A phenylalanine sits on a helix of our target, a CheY-like response regulator from Alphaproteobacteria, with a pair of tyrosines for neighbours. Beside this aromatic patch, a strand runs into a loop with backbone available for hydrogen bonding, and another helix offers both charged and greasy side chains. We follow a 64-residue minibinder as a script swaps its residues. Nothing here is measured at the bench: structures and binding outcomes alike are computed.

The target sequence: MDDTALAAQTVLIVEDDYYLAFDTADALRDAGAGILGPFPTEEKAMDAIRLGRPSAAVLDINLGNGPSFRLARLLKERGVPFLFLTGYDEEVIPSDLNDALRLQKPIAPREIVASLAWRRQGSA

The starting binder: MSEEEFRRYMWIVRAALEAMGDPELKEAFVEIMRKWGRDEISIEEAYEEVERNPRAREVLEAAQ

A model of the two together, with the target as the first chain:
Amino acid sequence: MDDTALAAQTVLIVEDDYYLAFDTADALRDAGAGILGPFPTEEKAMDAIRLGRPSAAVLDINLGNGPSFRLARLLKERGVPFLFLTGYDEEVIPSDLNDALRLQKPIAPREIVASLAWRRQGSA
Amino acid sequence: MSEEEFRRYMWIVRAALEAMGDPELKEAFVEIMRKWGRDEISIEEAYEEVERNPRAREVLEAAQ
């Protein structure tokens, strides 16, 4: 993977583990991406995308108040590709979002970058 | 959030990313952002906390 793999991308990060979130943001930036976030809640992220326009997203399913999929559905409506970060236990993802890539934690930030870059290559 | 709050938040994030090579400064930014995430402080209060830490303020100013 090269350090321009995500050039021209703006990646939304929704994750309440700020160490993982900033390490992920740093890795995405090193791959050429702009960063929108990190945001620790779905609500804060939904508020922010009124003002910023992500071209991709990394969404942790296990935010503090349990699983919520409003943001994922909004991103799908807007044609913004995203992936889910999942916890140790398998979470139930609604069937209308079942085609999104899932990466199980613990996950290295460079694997998140690689997964987004793979999707970009396949889409382009 | 307002456009001004959004700009301030993203500015703090840029500063935090520049601080990743300094573990103590990284921790300081993380703690400020956790308080914001828990709604214990506003964006304006988070910005003021960064400004009160001379090393963090220097990084924030450089990130503009």

The binder's first helix lies across the target's Phe22 and the stretch from Leu36 to Phe39, while its second helix meets the target's Tyr18, Tyr19 and Lys44. Each mutant is built from and compared with the best design so far, called the reference.

The model's verdict on F6Y is impaired binding. Phe6, in the binder's first helix, rests against the target's Leu36, Ala48 and Leu51. Tyrosine keeps the leucines but trades Ala48 for Gly52, while the binder's Met1 picks up the alanine. The added hydroxyl is probably a poor match for such nonpolar surroundings, and Phe6 stays.

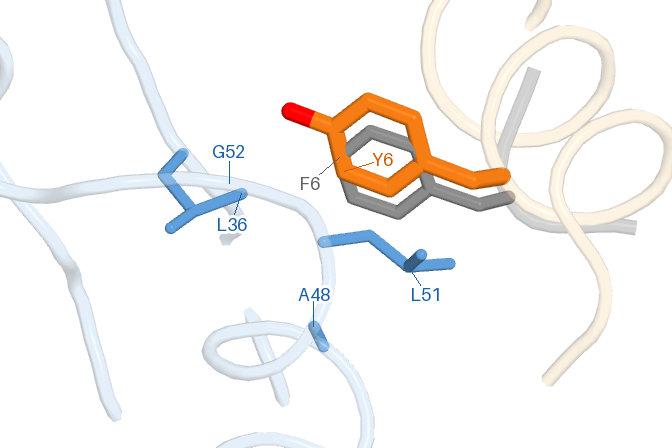
F6Y, with the old side chain in gray, the new one in orange, and the target's Leu36, Ala48, Leu51 and Gly52 in blue. In every panel, a dashed line is a polar contact in that particular model; the text follows the consensus of the predictions, so the two can differ.

The binder is changed by V13S+E18R, and predicted binding improves. In the first helix, Val13 lies against the target's Gly37 and Pro38, whereas serine hydrogen bonds to the backbone of Gly37. The binder's Glu18 has a salt bridge to the target's Arg29, and arginine finds no lasting partner in its place. Satisfying a loop's backbone may outweigh losing that bridge, though neither swap can be credited alone. This mutant becomes the reference.

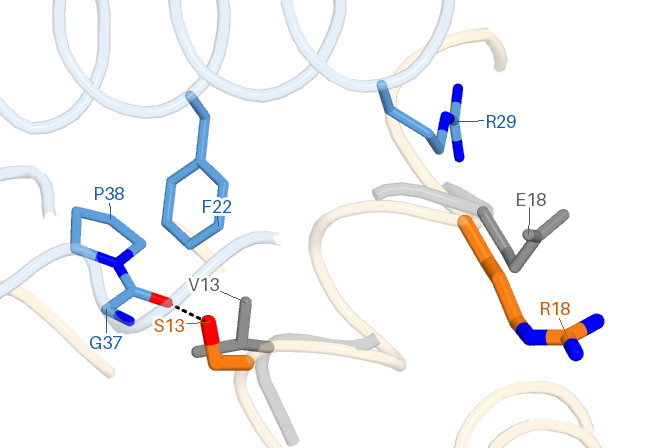
V13S+E18R, with the target's Phe22, Arg29, Gly37 and Pro38.

With M1Y+W36Y in place, the target is expected to be held less well than by the reference. Tyrosine at the binder's N-terminus keeps methionine's contacts and adds the target's Phe39 and Ala48. In the second helix, however, Tyr36 loses tryptophan's hold on the target's Lys44, and the hydrogen bond from the binder's Ser13 also disappears. Either swap could be responsible, and both are dropped.

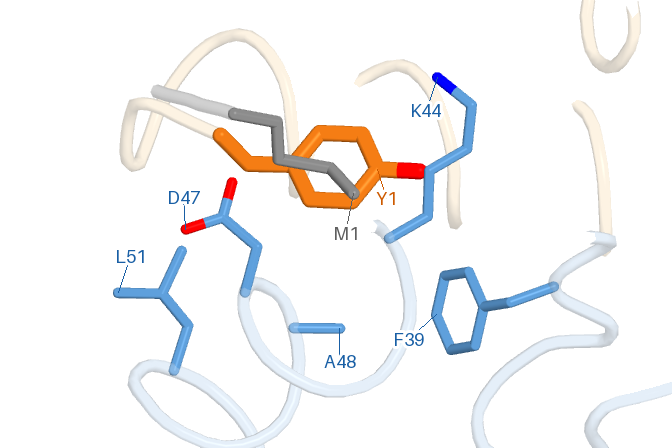
M1Y beside the target's Phe39, Lys44, Asp47, Ala48 and Leu51.

Next comes M1L, and the predicted call is reduced binding. Leucine still touches the target's Asp47 and keeps the backbone hydrogen bond to it, but loses the packing against Lys44 and the backbone bond to Arg50. Methionine's flexible, unbranched chain may let the terminus settle more easily along this target helix, so the reference stands.

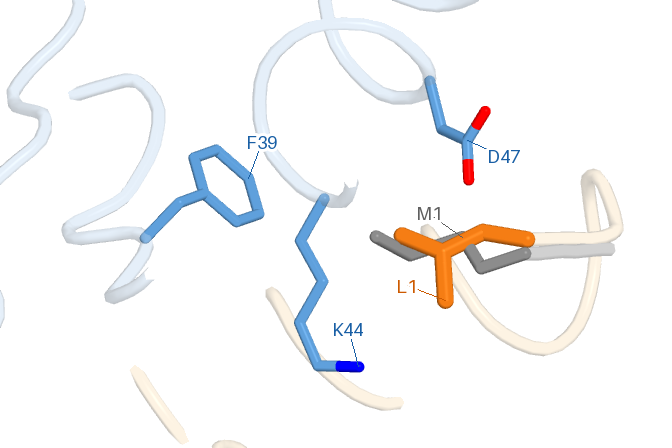
M1L near the target's Phe39, Lys44 and Asp47.

For F6K+R34L, the model returns severely impaired binding. Of the target residues around the binder's Phe6, lysine retains only Leu51. In the second helix, Leu34 keeps arginine's contact with the target's Tyr18 and adds Pro40. A charge in the greasy patch looks like the main problem, although the pairing leaves that unproven. Neither swap is kept.

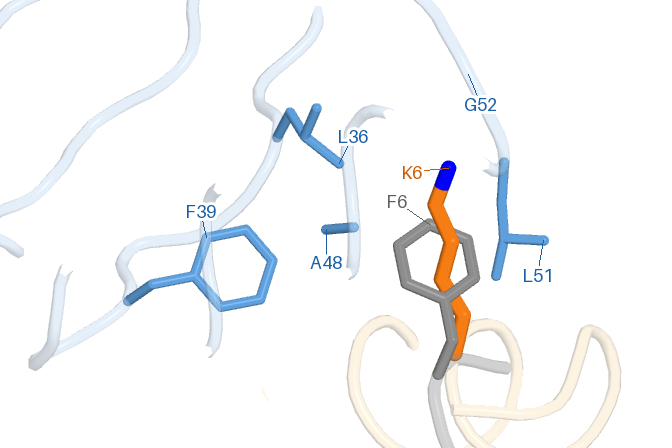
F6K among the target's Leu36, Phe39, Ala48, Leu51 and Gly52.

Changing the binder by E27R has essentially no net effect on computed binding. Glu27, in the second helix, hydrogen bonds to the target's Tyr19, which arginine only grazes. That bond seems to be worth little, as is common where water can stand in for either partner. The reference keeps Glu27.

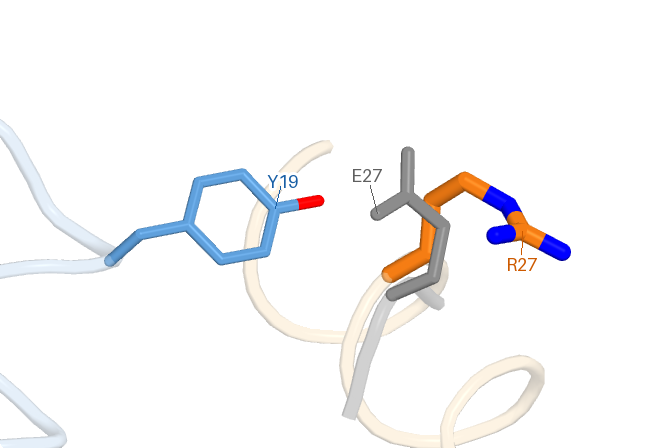
E27R next to the target's Tyr19.

With S13F, the modelled binder engages the target less well than the reference does. The ring spreads over the target's Phe22, Ala25, Ile35, Gly37 and Pro38, but serine's hydrogen bond is gone. The binder's Met10 and Leu17 also lose touch with the target's Leu36 and Ala25, respectively. A bulky residue may prop the first helix away from the surface even as it gains contacts of its own. Ser13 stays.

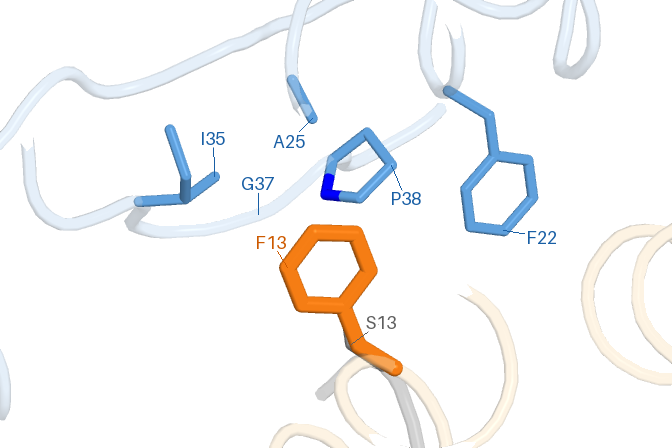
S13F with the target's Phe22, Ala25, Ile35, Gly37 and Pro38.

On to M20G+W36Y, where the prediction is weaker binding. Glycine removes the first-helix side chain that leans on the target's Phe22. Tyr36 still reaches the target's Lys44 this time, while the binder's Lys26 gains Phe22 and gives up its salt bridge to the target's Asp23. Lost packing and glycine's tendency to loosen helices are plausible causes, but W36Y may contribute too. Both are discarded.

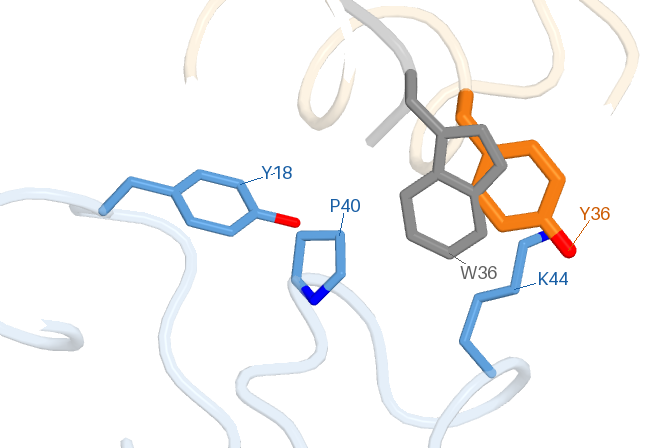
W36Y near the target's Tyr18, Pro40 and Lys44.

The model reports roughly unaltered binding for Y9F+A16S, both in the first helix. Without its hydroxyl, residue 9 cannot hydrogen bond to the target's Tyr18 or the backbone of Pro38, yet the ring stays on Phe39 and gains Gly37. Ser16 touches the target's Phe22 just as alanine does. The hydroxyl of Tyr9 appears dispensable, unless the swaps offset each other. The reference is unchanged.

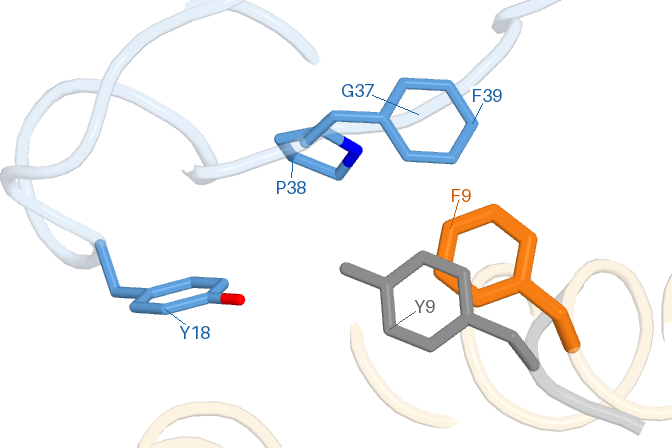
Y9F with the target's Tyr18, Gly37, Pro38 and Phe39.

The binder takes on M10Q+V30F, and what follows is a predicted gain in binding. In the first helix, Met10 simply lies against the target's Leu36 and Gly37. Glutamine keeps the Leu36 contact while its amide hydrogen bonds to the backbone of Ile35 and Gly37. In the second helix, Phe30 extends valine's coverage of the target's Tyr18 and Tyr19 to Phe22. Each swap seems suited to its surroundings, though their shares can't be separated, and both enter the reference.

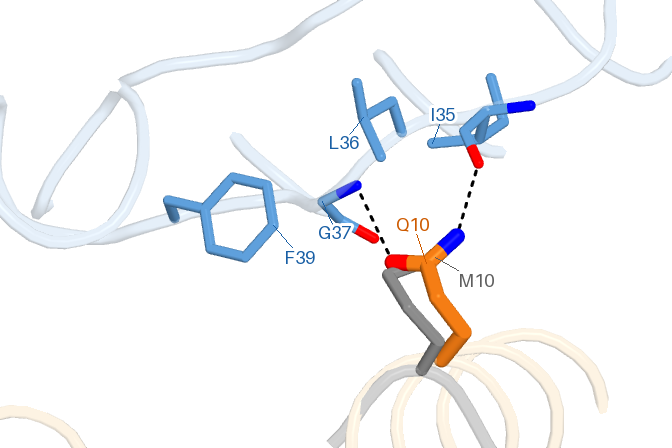
M10Q alongside the target's Ile35, Leu36, Gly37 and Phe39.

With F6W in place, computed binding falls below that of the reference. Tryptophan touches the same target residues that Phe6 now does, namely Leu36, Ala48, Leu51 and Gly52, while the binder's Met1 loses Ala48. The contacts explain little here, though the larger ring may crowd a spot that phenylalanine already fills. The swap is set aside.

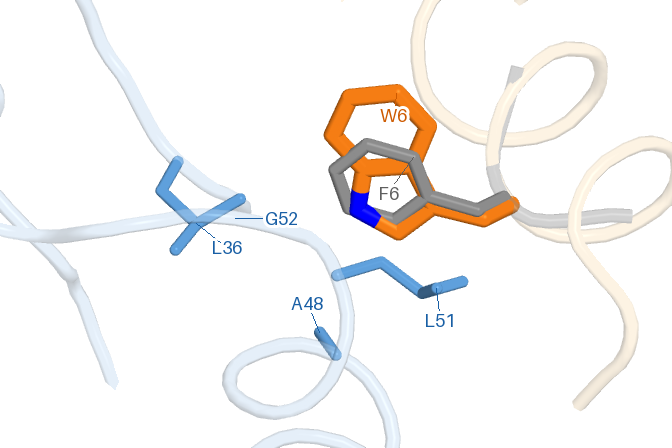
F6W among the target's Leu36, Ala48, Leu51 and Gly52.

Now for L17F+G37Q: the predicted call is sharply reduced binding. In the first helix, Phe17 meets the same target residues as leucine (Phe22, Ala25, Asp26 and Arg29). In the second, Gln37 presses on the target's Pro40, which the binder's glycine only skims. Meanwhile, the binder's Gln10 loses its hydrogen bonds to the target backbone. Extra bulk at either position could be shifting the binder out of register, and neither swap survives.

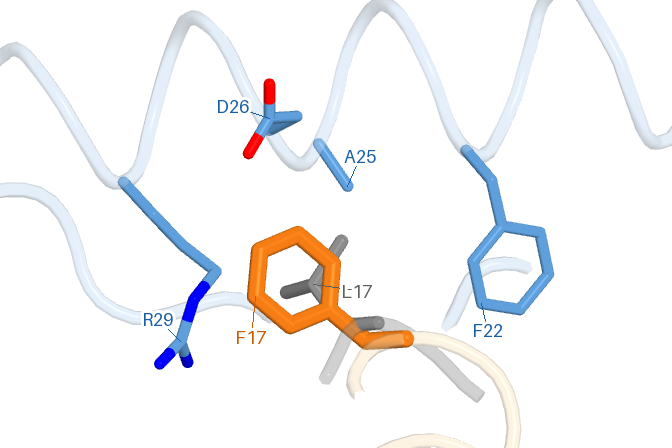
L17F against the target's Phe22, Ala25, Asp26 and Arg29.

Model output for Y9F+R34E shows binding about unaltered. Phe9 lets go of the target's Pro38 but remains on Gly37 and Phe39, and the binder's Gln10 loses its bond to that glycine. Glu34 lies against the target's Tyr18 as arginine does, which suggests that the sign of the charge matters little there. The reference stays as it is.

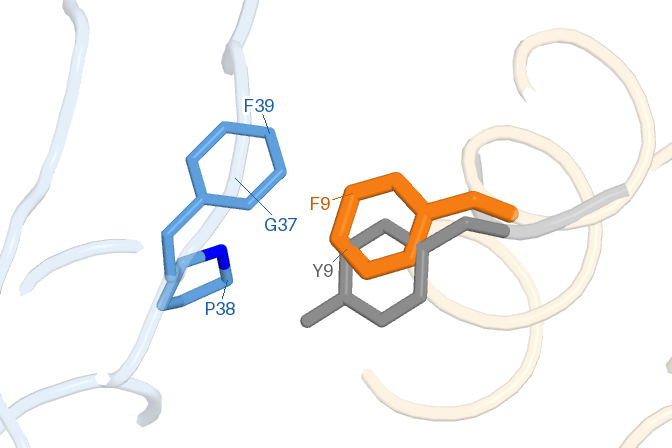
Y9F beside the target's Gly37, Pro38 and Phe39.

The binder is changed by F30V+W36D, and the predicted impairment is large. In the reference, Phe30 covers the target's Tyr18, Tyr19 and Phe22, and Trp36 rests on its Phe39 and Lys44. The model cannot place the mutant with confidence, so there are no new contacts to read. Earlier designs dock with Val30, which casts suspicion on Asp36 or on removing both rings together. Both rings are retained.

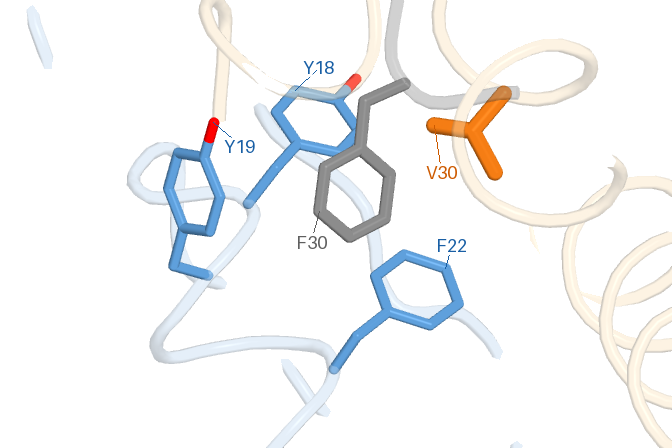
F30V laid onto the earlier design's pose, with the target's Tyr18, Tyr19 and Phe22.

Carrying M1Y+Y9N, the binder is expected to engage the target far less well than the reference. Tyr1 still contacts the target's Asp47 and Ala48 but lacks the backbone hydrogen bonds to Asp47 and Arg50. Asn9 hardly reaches the target's Phe39, where tyrosine covers the loop from Gly37 to Phe39. Since mutants with Phe9 hold up, losing the ring is a likely cause, with M1Y possibly adding to it. Neither is carried forward.

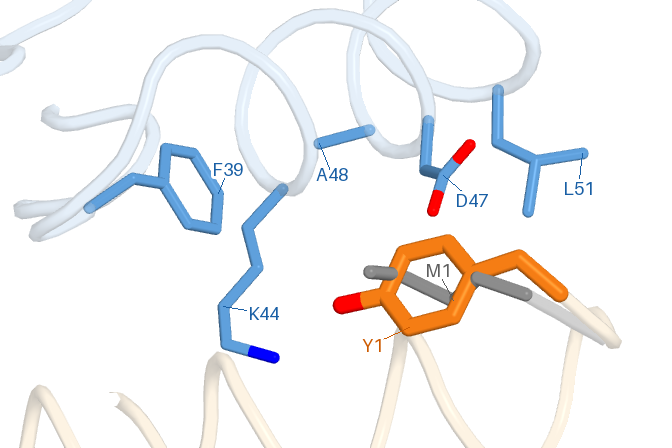
M1Y with the target's Phe39, Lys44, Asp47, Ala48 and Leu51.

Turning to E51M, the prediction is enhanced binding. Position 51 lies in the binder's third helix, and neither glutamate nor methionine makes lasting contact with the target, so the interface doesn't explain the result. An effect on the binder's own fold is possible, but only a guess. Met51 joins the reference.

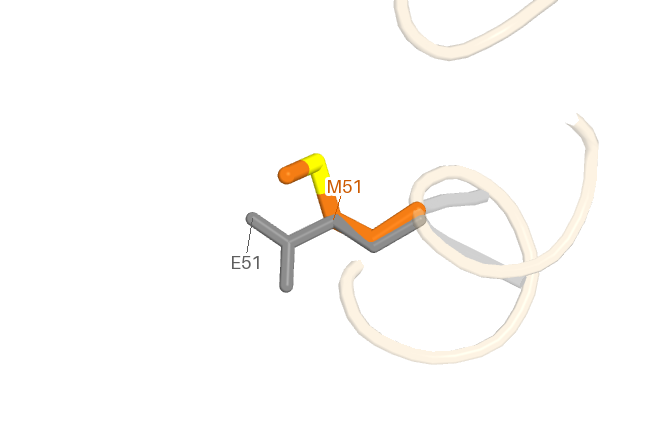
E51M, with no target residue close enough to draw.

The model's answer to A16E is greatly impaired binding. Alanine and glutamate both touch the target's Phe22, so the binder residue's partner is the same. The likely trouble is a longer, charged side chain that must shed water to sit against a nonpolar ring. That would fit the earlier tolerance of small, neutral serine at this position. Ala16 stays.

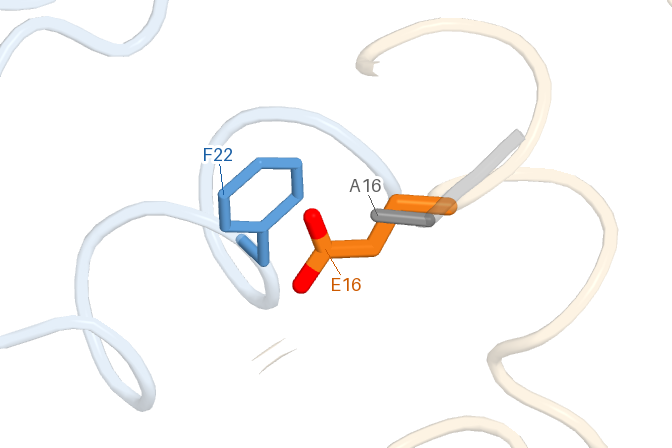
A16E next to the target's Phe22.

Altering the binder by S13M+G37V leads to weaker predicted binding. Met13 exchanges serine's hydrogen bond for packing against the target's Phe22, Gly37 and Pro38, and the binder's Tyr9 slips off that glycine. The binder's Val37 meets the target's Pro40. The result echoes the earlier enlargements at both positions, so crowding at either is plausible, and both swaps are left behind.

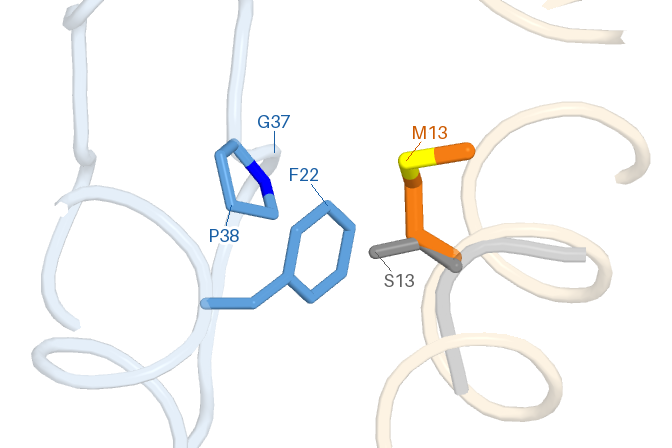
S13M with the target's Phe22, Gly37 and Pro38.

The best design overall carries M10Q+V13S+E18R+V30F+E51M. It is predicted to bind far better than the starting binder, and its interface is modelled with confidence.

Its sequence: MSEEEFRRYQWISRAALRAMGDPELKEAFFEIMRKWGRDEISIEEAYEEVMRNPRAREVLEAAQ

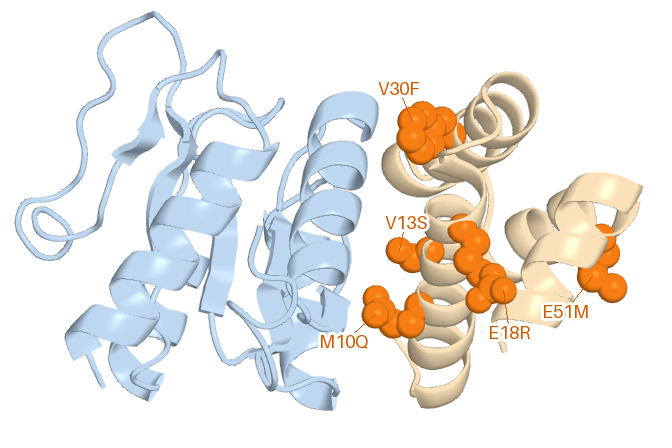
The final complex, with the target in pale blue, the binder in pale orange, and side chains that differ from the start as orange spheres.

So what does this target want? The predictions favor aromatic side chains at several anchor points. Binder position 6 does best as phenylalanine, against the target's Leu36, Ala48 and Leu51. Position 9 takes tyrosine or phenylalanine over the target's Phe39. The favored second helix sets Phe30 on the target's Tyr18, Tyr19 and Phe22, and Trp36 by its Pro40 and Lys44.

Between those anchors, the predictions favor neutral polar residues, Gln10 and Ser13, that hydrogen bond to the target's backbone at Ile35 and Gly37, although each arrives with a companion swap. They also favor keeping the binder's Met1, Leu17 and Met20, with small residues at its positions 16 and 37. Methionine at 51 helps for reasons the contacts don't reveal, and charge reversals at 27 and 34 appear tolerated.

The things to avoid, by these predictions, are charge at binder positions 6, 16 and probably 36, a larger ring at 6, bulk at 13 and possibly at 17 or 37, and loss of the anchoring rings. A side chain that touches more of the target can still lower predicted binding, especially if it costs a hydrogen bond to the target's backbone.